# Interface mutations in a minibinder against a *Bradyrhizobium* DUF982 protein

The target was a DUF982 domain-containing protein from *Bradyrhizobium*.

Target sequence: MGWSAPFDTPIALPGRRELVTLRDAGAYIAALPTATQHRTEWQAAAEALLLVAEGGGDPMLARIGMMRALNAGKPAPVAEPRRKRARTYRLIR

Starting binder sequence: MSKIEKLRAAAEEFFEGDDSPIARMIKSWILENLSSPDPEDRREALEFAEIKLKNYPLKSPEEIEKFLSVMREVVQ

Predicted structure:
């Protein structure tokens, strides 16, 4: 299969970008800031890509690793700067 | 030494001592795509390397340029 192998379903990224092949995913990881690359989830994603690309495994395994890493970087919704979340009636105060 | 043998040797030197999954991934990606019989794959790999290796951590500009110059030879 090699690095040209496609994912079963392209990985969607913000800004209408997609990762179609293992090659695309590898380039994406390589472009991440060094601090992000050092995170455990991105190290695991890179290892999964490498094993599939060189060993001919199922690209779904690499896709799972990519999705875990992408989702781990997302901030929680409660990170809103608004500390005092007024209830609905705040609008009438 | 053939262009591909030079490329492999340059990659082994550039990534020497760095066995991280990220480094192993980048090495494998570069070697496979610059060794591709498809010239478009080789050209794309060089373009990627020119951009992504420019600020590769813990590498001097001289080390980076040495590796890139070998890659350019392979693409030509």
């Amino acid at each position: 299969m090699g690095w040209s192998a496609p994912f079963d379903t392209p990985i969607a990224l913000p800004g209408r970008r997609e990762l179609v092949t293992l090659r695309d995913a590898g380039a994406y990881i390589a472009a991440l800031p060094t601090a992000t690359q050092h995170r455990t989830e991105w190290q695991a994603a890179a290892e999964a890509l490498l094993l599939v690309a060189e060993g001919g495994g199922d690209p779904m395994l690499a896709r799972i690793g990519m999705m875990r890493a992408l989702n781990a970087g997302k901030p929680a919704p409660v990170a809103e700067p608004r500390r005092k979340r007024a209830r609905t009636y705040r609008l009438i105060r | 030494m053939s262009k591909i043998e030079k490329l492999r040797a340059a990659a082994e030197e550039f990534f020497e001592g760095d066995d991280s999954p990220i480094a192993r991934m980048i090495k494998s990606w570069i070697l496979e795509n610059l060794s591709s019989p498809d010239p478009e794959d080789r050209r794309e790999a060089l373009e990627f390397a020119e951009i992504k290796l420019k600020n590769y951590p813990l590498k001097s500009p001289e080390e980076i340029e040495k590796f890139l110059s070998v890659m350019r030879e392979v693409v030509q």

All structures and outcomes described here were predicted rather than measured, and real binding may differ.

## 1. R24F and M25I

The binder variant carrying R24F and M25I was predicted to perform far worse than the starting design, which served as the first baseline. On binder helix 2, R24 had lain against target L50, and M25 against target W3, G26, I29 and A46. The variant could not be placed reliably on the target, and neither mutation could be blamed alone.

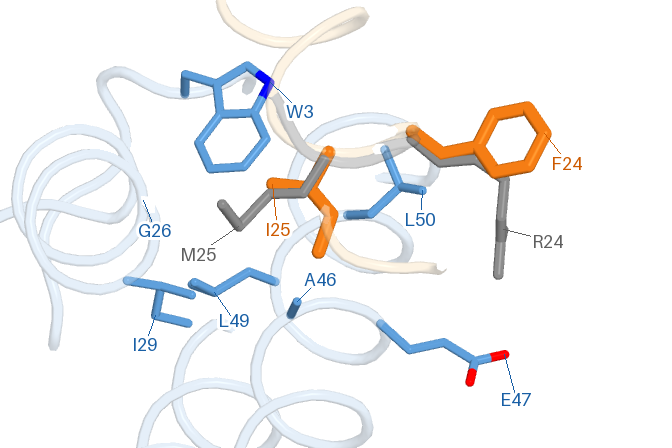
M25I and R24F overlaid on the earlier pose near target W3, I29, A46 and L50, with old side chains gray, new ones orange and target residues blue. Each close-up shows one of several predicted models, with close polar atoms joined by dashes; the discussion ignores those that don't recur across predictions.

## 2. M25V and F48V

The M25V and F48V variant was a worse predicted binder than the baseline. V25 touched target A46 and L50 but no longer reached W3, G26 or I29. On binder helix 3, F48 had covered target A27 and A30, whereas V48 only grazed A30. The smaller side chains probably buried less nonpolar surface.

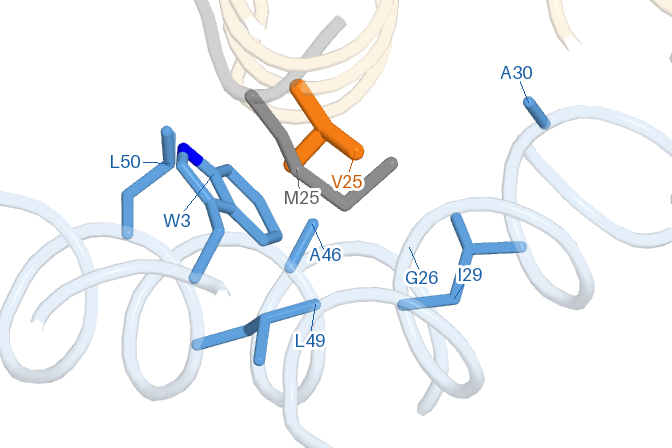
M25V among target W3, G26, I29, A46 and L50.

## 3. M25F

M25F alone likely made a far poorer binder than the baseline. No dependable bound arrangement emerged. Because phenylalanine is also hydrophobic, the site between target W3, G26, I29 and A46 appeared to depend on methionine's slender, flexible shape.

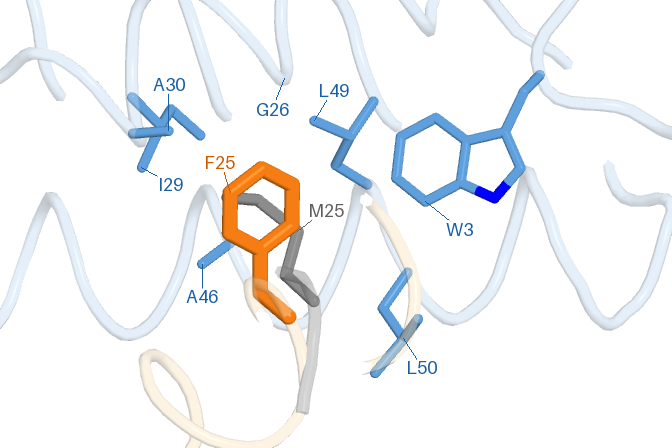
M25F beside target W3, G26, I29 and A46.

## 4. W29F

Introducing W29F loosened predicted binding. On binder helix 2, W29 had packed against target W3 and R23 and hydrogen-bonded to the R23 backbone. F29 kept only the packing against R23, suggesting that tryptophan's larger ring, its NH donor or both mattered.

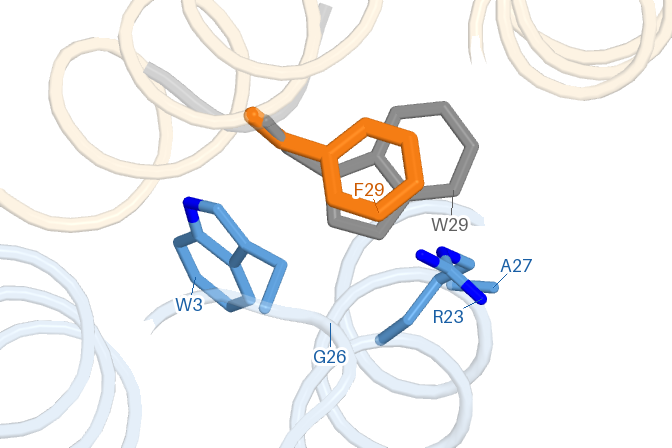
W29F near target W3, R23, G26 and A27.

## 5. K52Q

The K52Q variant was predicted to perform on par with the baseline and was not retained. On binder helix 3, K52 had rested against target A31, while Q52 touched both A30 and A31. This packing apparently did not require a positive charge.

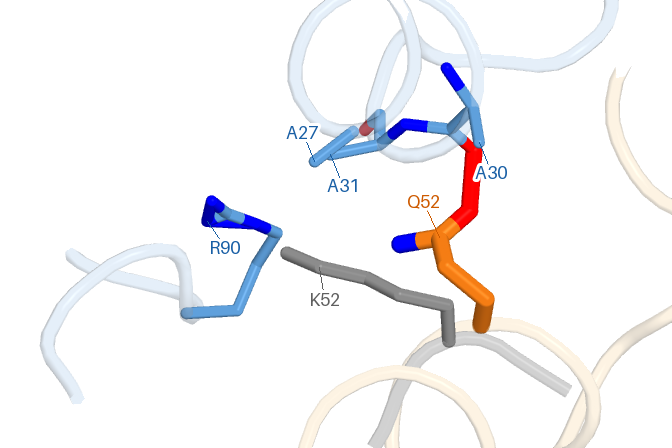
K52Q alongside target A27, A30 and A31.

## 6. S28L

The S28L variant was modelled as a worse binder than the baseline. On binder helix 2, S28 had hydrogen-bonded to target W3 and E54, but leucine merely brushed L50 and E54. The binder shifted, and its M25 and W29 both lost contact with target W3. Serine's polar contacts may therefore have helped position the helix.

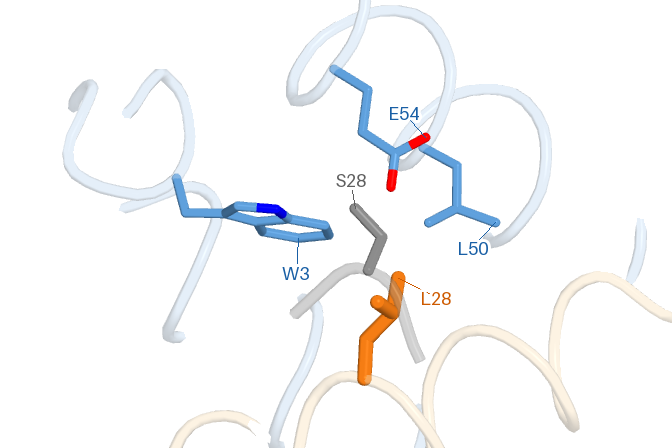
S28L near target W3, L50 and E54.

## 7. S28R and K52R

S28R with K52R likely left the binder on par with the baseline, and neither was kept. R28 replaced serine's hydrogen bonds with a salt bridge to target E54 and packing against L50 and E54. R52 traded contact with target A31 for packing against A30 and hydrogen bonds to Q37 and the A30 backbone. Position 28 seemed to tolerate a large residue that could pair with target E54, although K52R might have masked a cost.

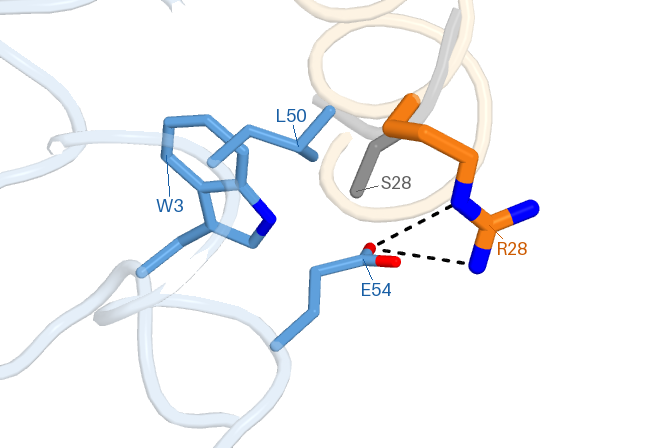
S28R beside target W3, L50 and E54.

## 8. E32D

Introducing E32D tightened predicted binding, and this variant became the baseline. On binder helix 2, E32 had packed against target W3 and hydrogen-bonded to its backbone. The shorter aspartate kept the packing but exchanged the hydrogen bond for a salt bridge with target R23, plausibly a better use of the same charge. Elsewhere, binder K52 gained a hydrogen bond to the target L32 backbone.

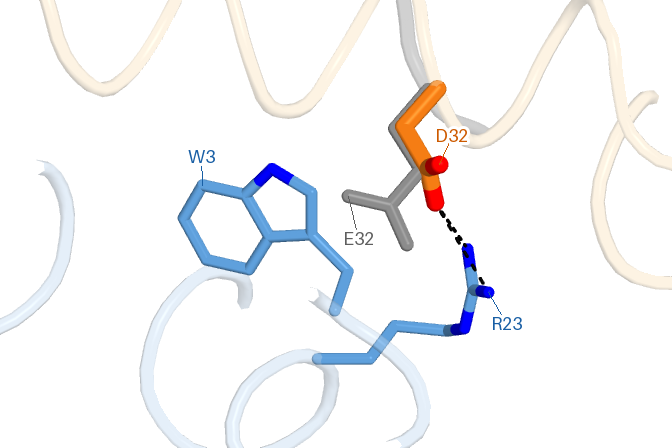
E32D near target W3 and R23, with the old binder overlaid on the new pose.

## 9. M25N and F48A

The M25N and F48A variant was predicted to perform far worse than the baseline. Its position on the target was uncertain. M25 had occupied the largely nonpolar site around target W3, I29 and A46, and F48 had covered target A30. A polar amide and a lone methyl group were presumably poor substitutes.

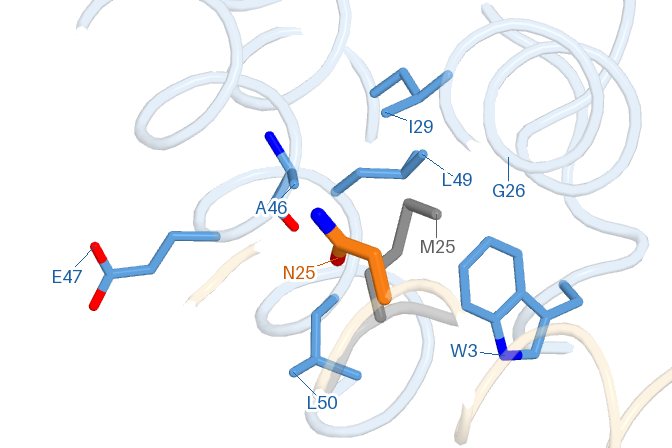
M25N overlaid on the earlier pose among target W3, G26, I29 and A46.

## 10. I22T and S28L

The I22T and S28L variant was a worse computed binder than the baseline. On binder helix 2, I22 had touched target Q37, Q43 and A46; threonine retained Q37 and hydrogen-bonded to Q43 but lost A46. L28 again gave up the hydrogen bonds to target W3 and E54. Since S28L had been unfavorable alone, the effect of I22T remained unclear.

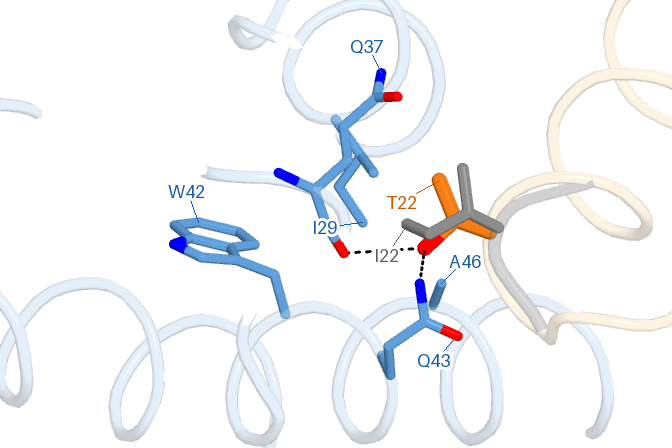
I22T beside target Q37, Q43 and A46.

## 11. M25R and S28E

M25R with S28E likely produced a far poorer binder than the baseline. No reliable complex was obtained. In the earlier pose, arginine would have brought charge into methionine's nonpolar site, and glutamate would have faced the like-charged target E54, formerly serine's partner. Either could have disrupted the interface.

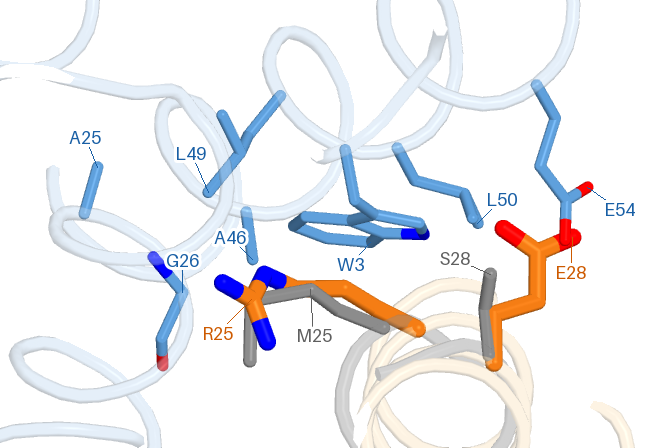
M25R and S28E overlaid on the earlier pose near target W3, A46, L50 and E54.

## 12. P21Y and K52L

Introducing P21Y and K52L weakened predicted binding. On binder helix 2, P21 had contacted target Q43 and E47, whereas tyrosine engaged only E47, adding a hydrogen bond. L52 lay against target A30 but could not reproduce lysine's hydrogen bonds to T34 and the L32 backbone. Binder R24 also lost a salt bridge with target E47. These polar losses may have outweighed the new contacts.

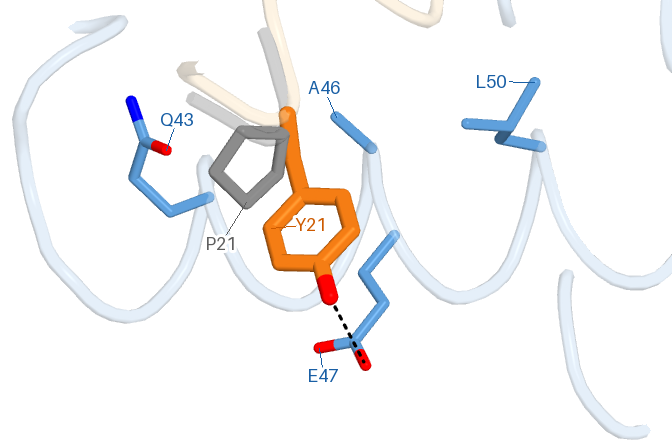
P21Y near target Q43, A46, E47 and L50.

## 13. S28V and W29M

The S28V and W29M variant was computed to perform far worse than the baseline. V28 touched target W3, L50 and E54, and M29 kept tryptophan's packing against target W3, R23 and G26, though not A27. Both positions, however, lost their hydrogen bonds to the target, for which nonpolar contact apparently could not compensate.

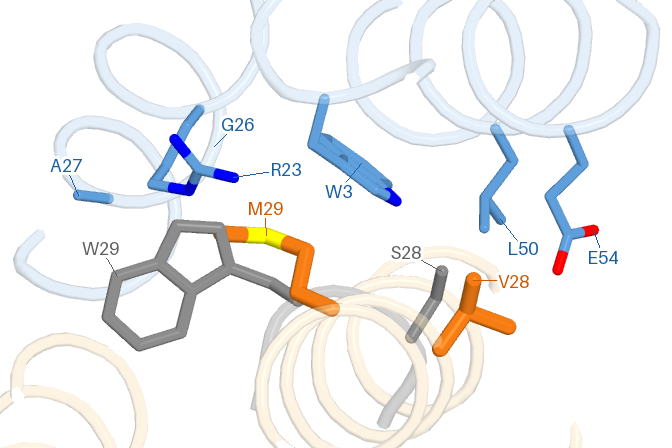
W29M and S28V among target W3, R23, G26, L50 and E54.

## 14. I26L and N33S

The I26L and N33S variant was a better predicted binder than the baseline and replaced it. On binder helix 2, L26 made only marginal contact with target A30, where isoleucine had packed, while S33 preserved asparagine's hydrogen bond to target R23. The contacts did not explain the improvement, and neither mutation was tested alone.

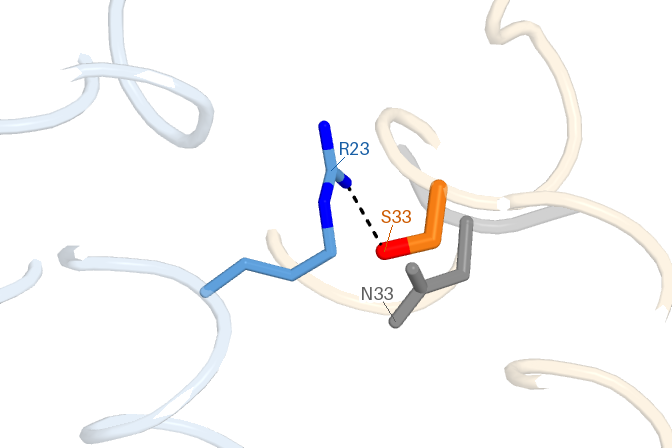
N33S beside target R23.

## 15. D41H and F48I

D41H with F48I likely made a better binder, and both were carried into the new baseline. On binder helix 3, H41 replaced aspartate's salt bridge to target R23 with a hydrogen bond and packing. I48 contacted target A27 and A30, where phenylalanine had touched A30 and A31. Binder L26 and W29 also settled against target A30, and binder K52 recovered the bond to the target L32 backbone lost in the preceding variant. A closer fit around target A30 may have contributed, but the credit belonged to the pair.

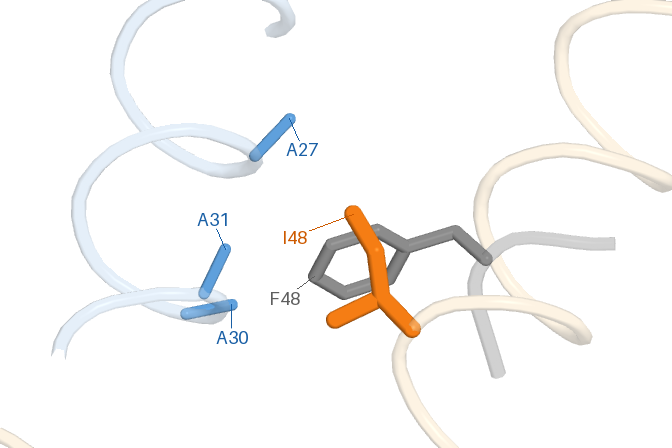
F48I alongside target A27, A30 and A31.

## 16. K52L

Introducing K52L alone made predicted binding far looser. In this baseline, lysine hydrogen-bonded to target T34, Q37 and the L32 backbone. Leucine offered only packing against target A30 and A31, and binder I48 lost its contacts with target A27 and A30. Lysine's polar tip probably anchored helix 3, a role not evident when K52Q was tolerated in the starting design.

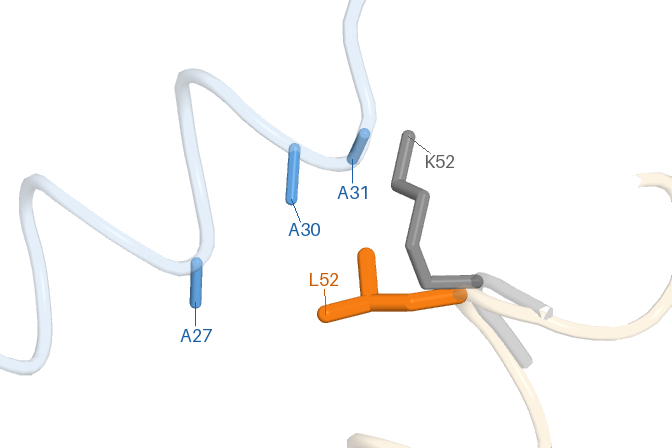
K52L near target A27, A30 and A31, with the old binder overlaid on the new pose.

## 17. I22K and S28P

The I22K and S28P variant was predicted to perform far worse than the baseline. Its binding mode could not be established. Lysine introduced charge where I22 had met target Q37 and A46. Proline removed the hydroxyl that had bonded to target W3 and E54, and may also have distorted helix 2.

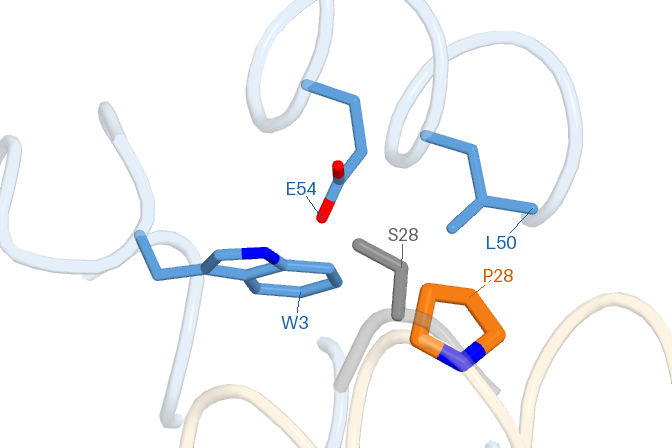
S28P beside target W3, L50 and E54.

## 18. E44M

The E44M variant was predicted to be about as good a binder as the baseline and was not adopted. On binder helix 3, E44 had only skimmed target A27. Methionine packed against target R23 and A27, but binder W29 lost contact with target A30, possibly offsetting the gain.

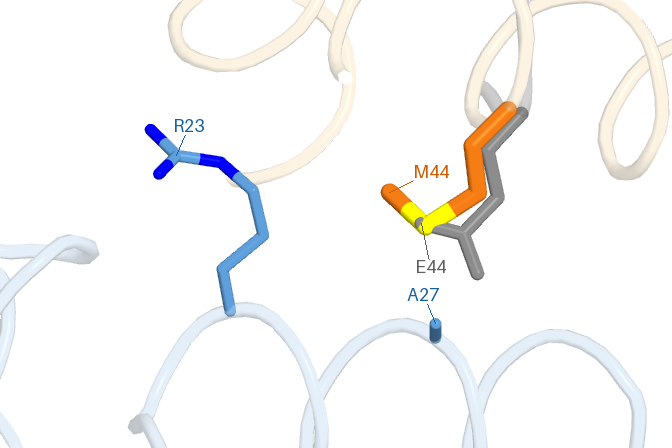
E44M near target R23 and A27.

## 19. P21Y

P21Y alone likely left the binder on par with the baseline, which was retained. Tyrosine exchanged proline's contact with target Q43 for one with A46 and added a hydrogen bond to E47, which both residues touched. This tolerance pointed to K52L as the main liability in variant 12, although the baselines differed.

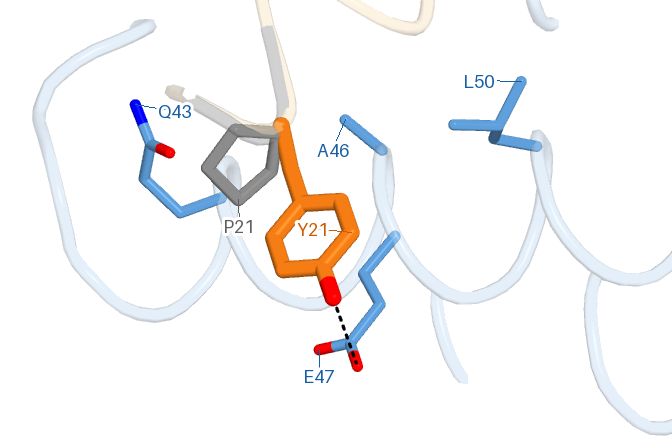
P21Y among target Q43, A46, E47 and L50.

## The final design and the target's preferences

The best design was variant 15, which combined I26L, E32D, N33S, D41H and F48I. It was predicted to bind far better than the starting design, through a confidently modelled interface.

Final binder sequence: MSKIEKLRAAAEEFFEGDDSPIARMLKSWILDSLSSPDPEHRREALEIAEIKLKNYPLKSPEEIEKFLSVMREVVQ

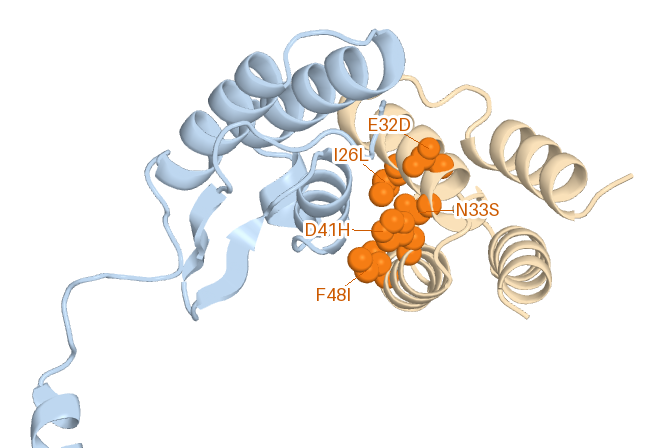
The final complex, with the target pale blue, the binder pale orange and side chains that differ from the start as orange spheres.

The predictions favored an interface centered on binder M25, S28 and W29, all of which met target W3. Position 25 was best served by a flexible methionine, position 29 by a tryptophan that both packed and donated a hydrogen bond, and position 28 by a polar partner for target E54. Around these, binder I22 contacted target Q37 and A46, and the aliphatic L26 and I48 covered target A30.

The favored polar contacts joined binder D32, S33 and H41 to target R23, although only the aspartate's benefit was isolated. They also joined binder K52 to target T34, Q37 and the L32 backbone. Binder positions 21 and 44 accepted tyrosine and methionine, respectively, without benefit.

The predictions argued against phenylalanine at binder position 25 or 29 and against leucine in place of the hydrogen-bonding residues at 28 or 52. On the weaker evidence of paired mutations, they also disfavored branched, polar or charged residues at 25, proline, valine or glutamate at 28, and small side chains at 48.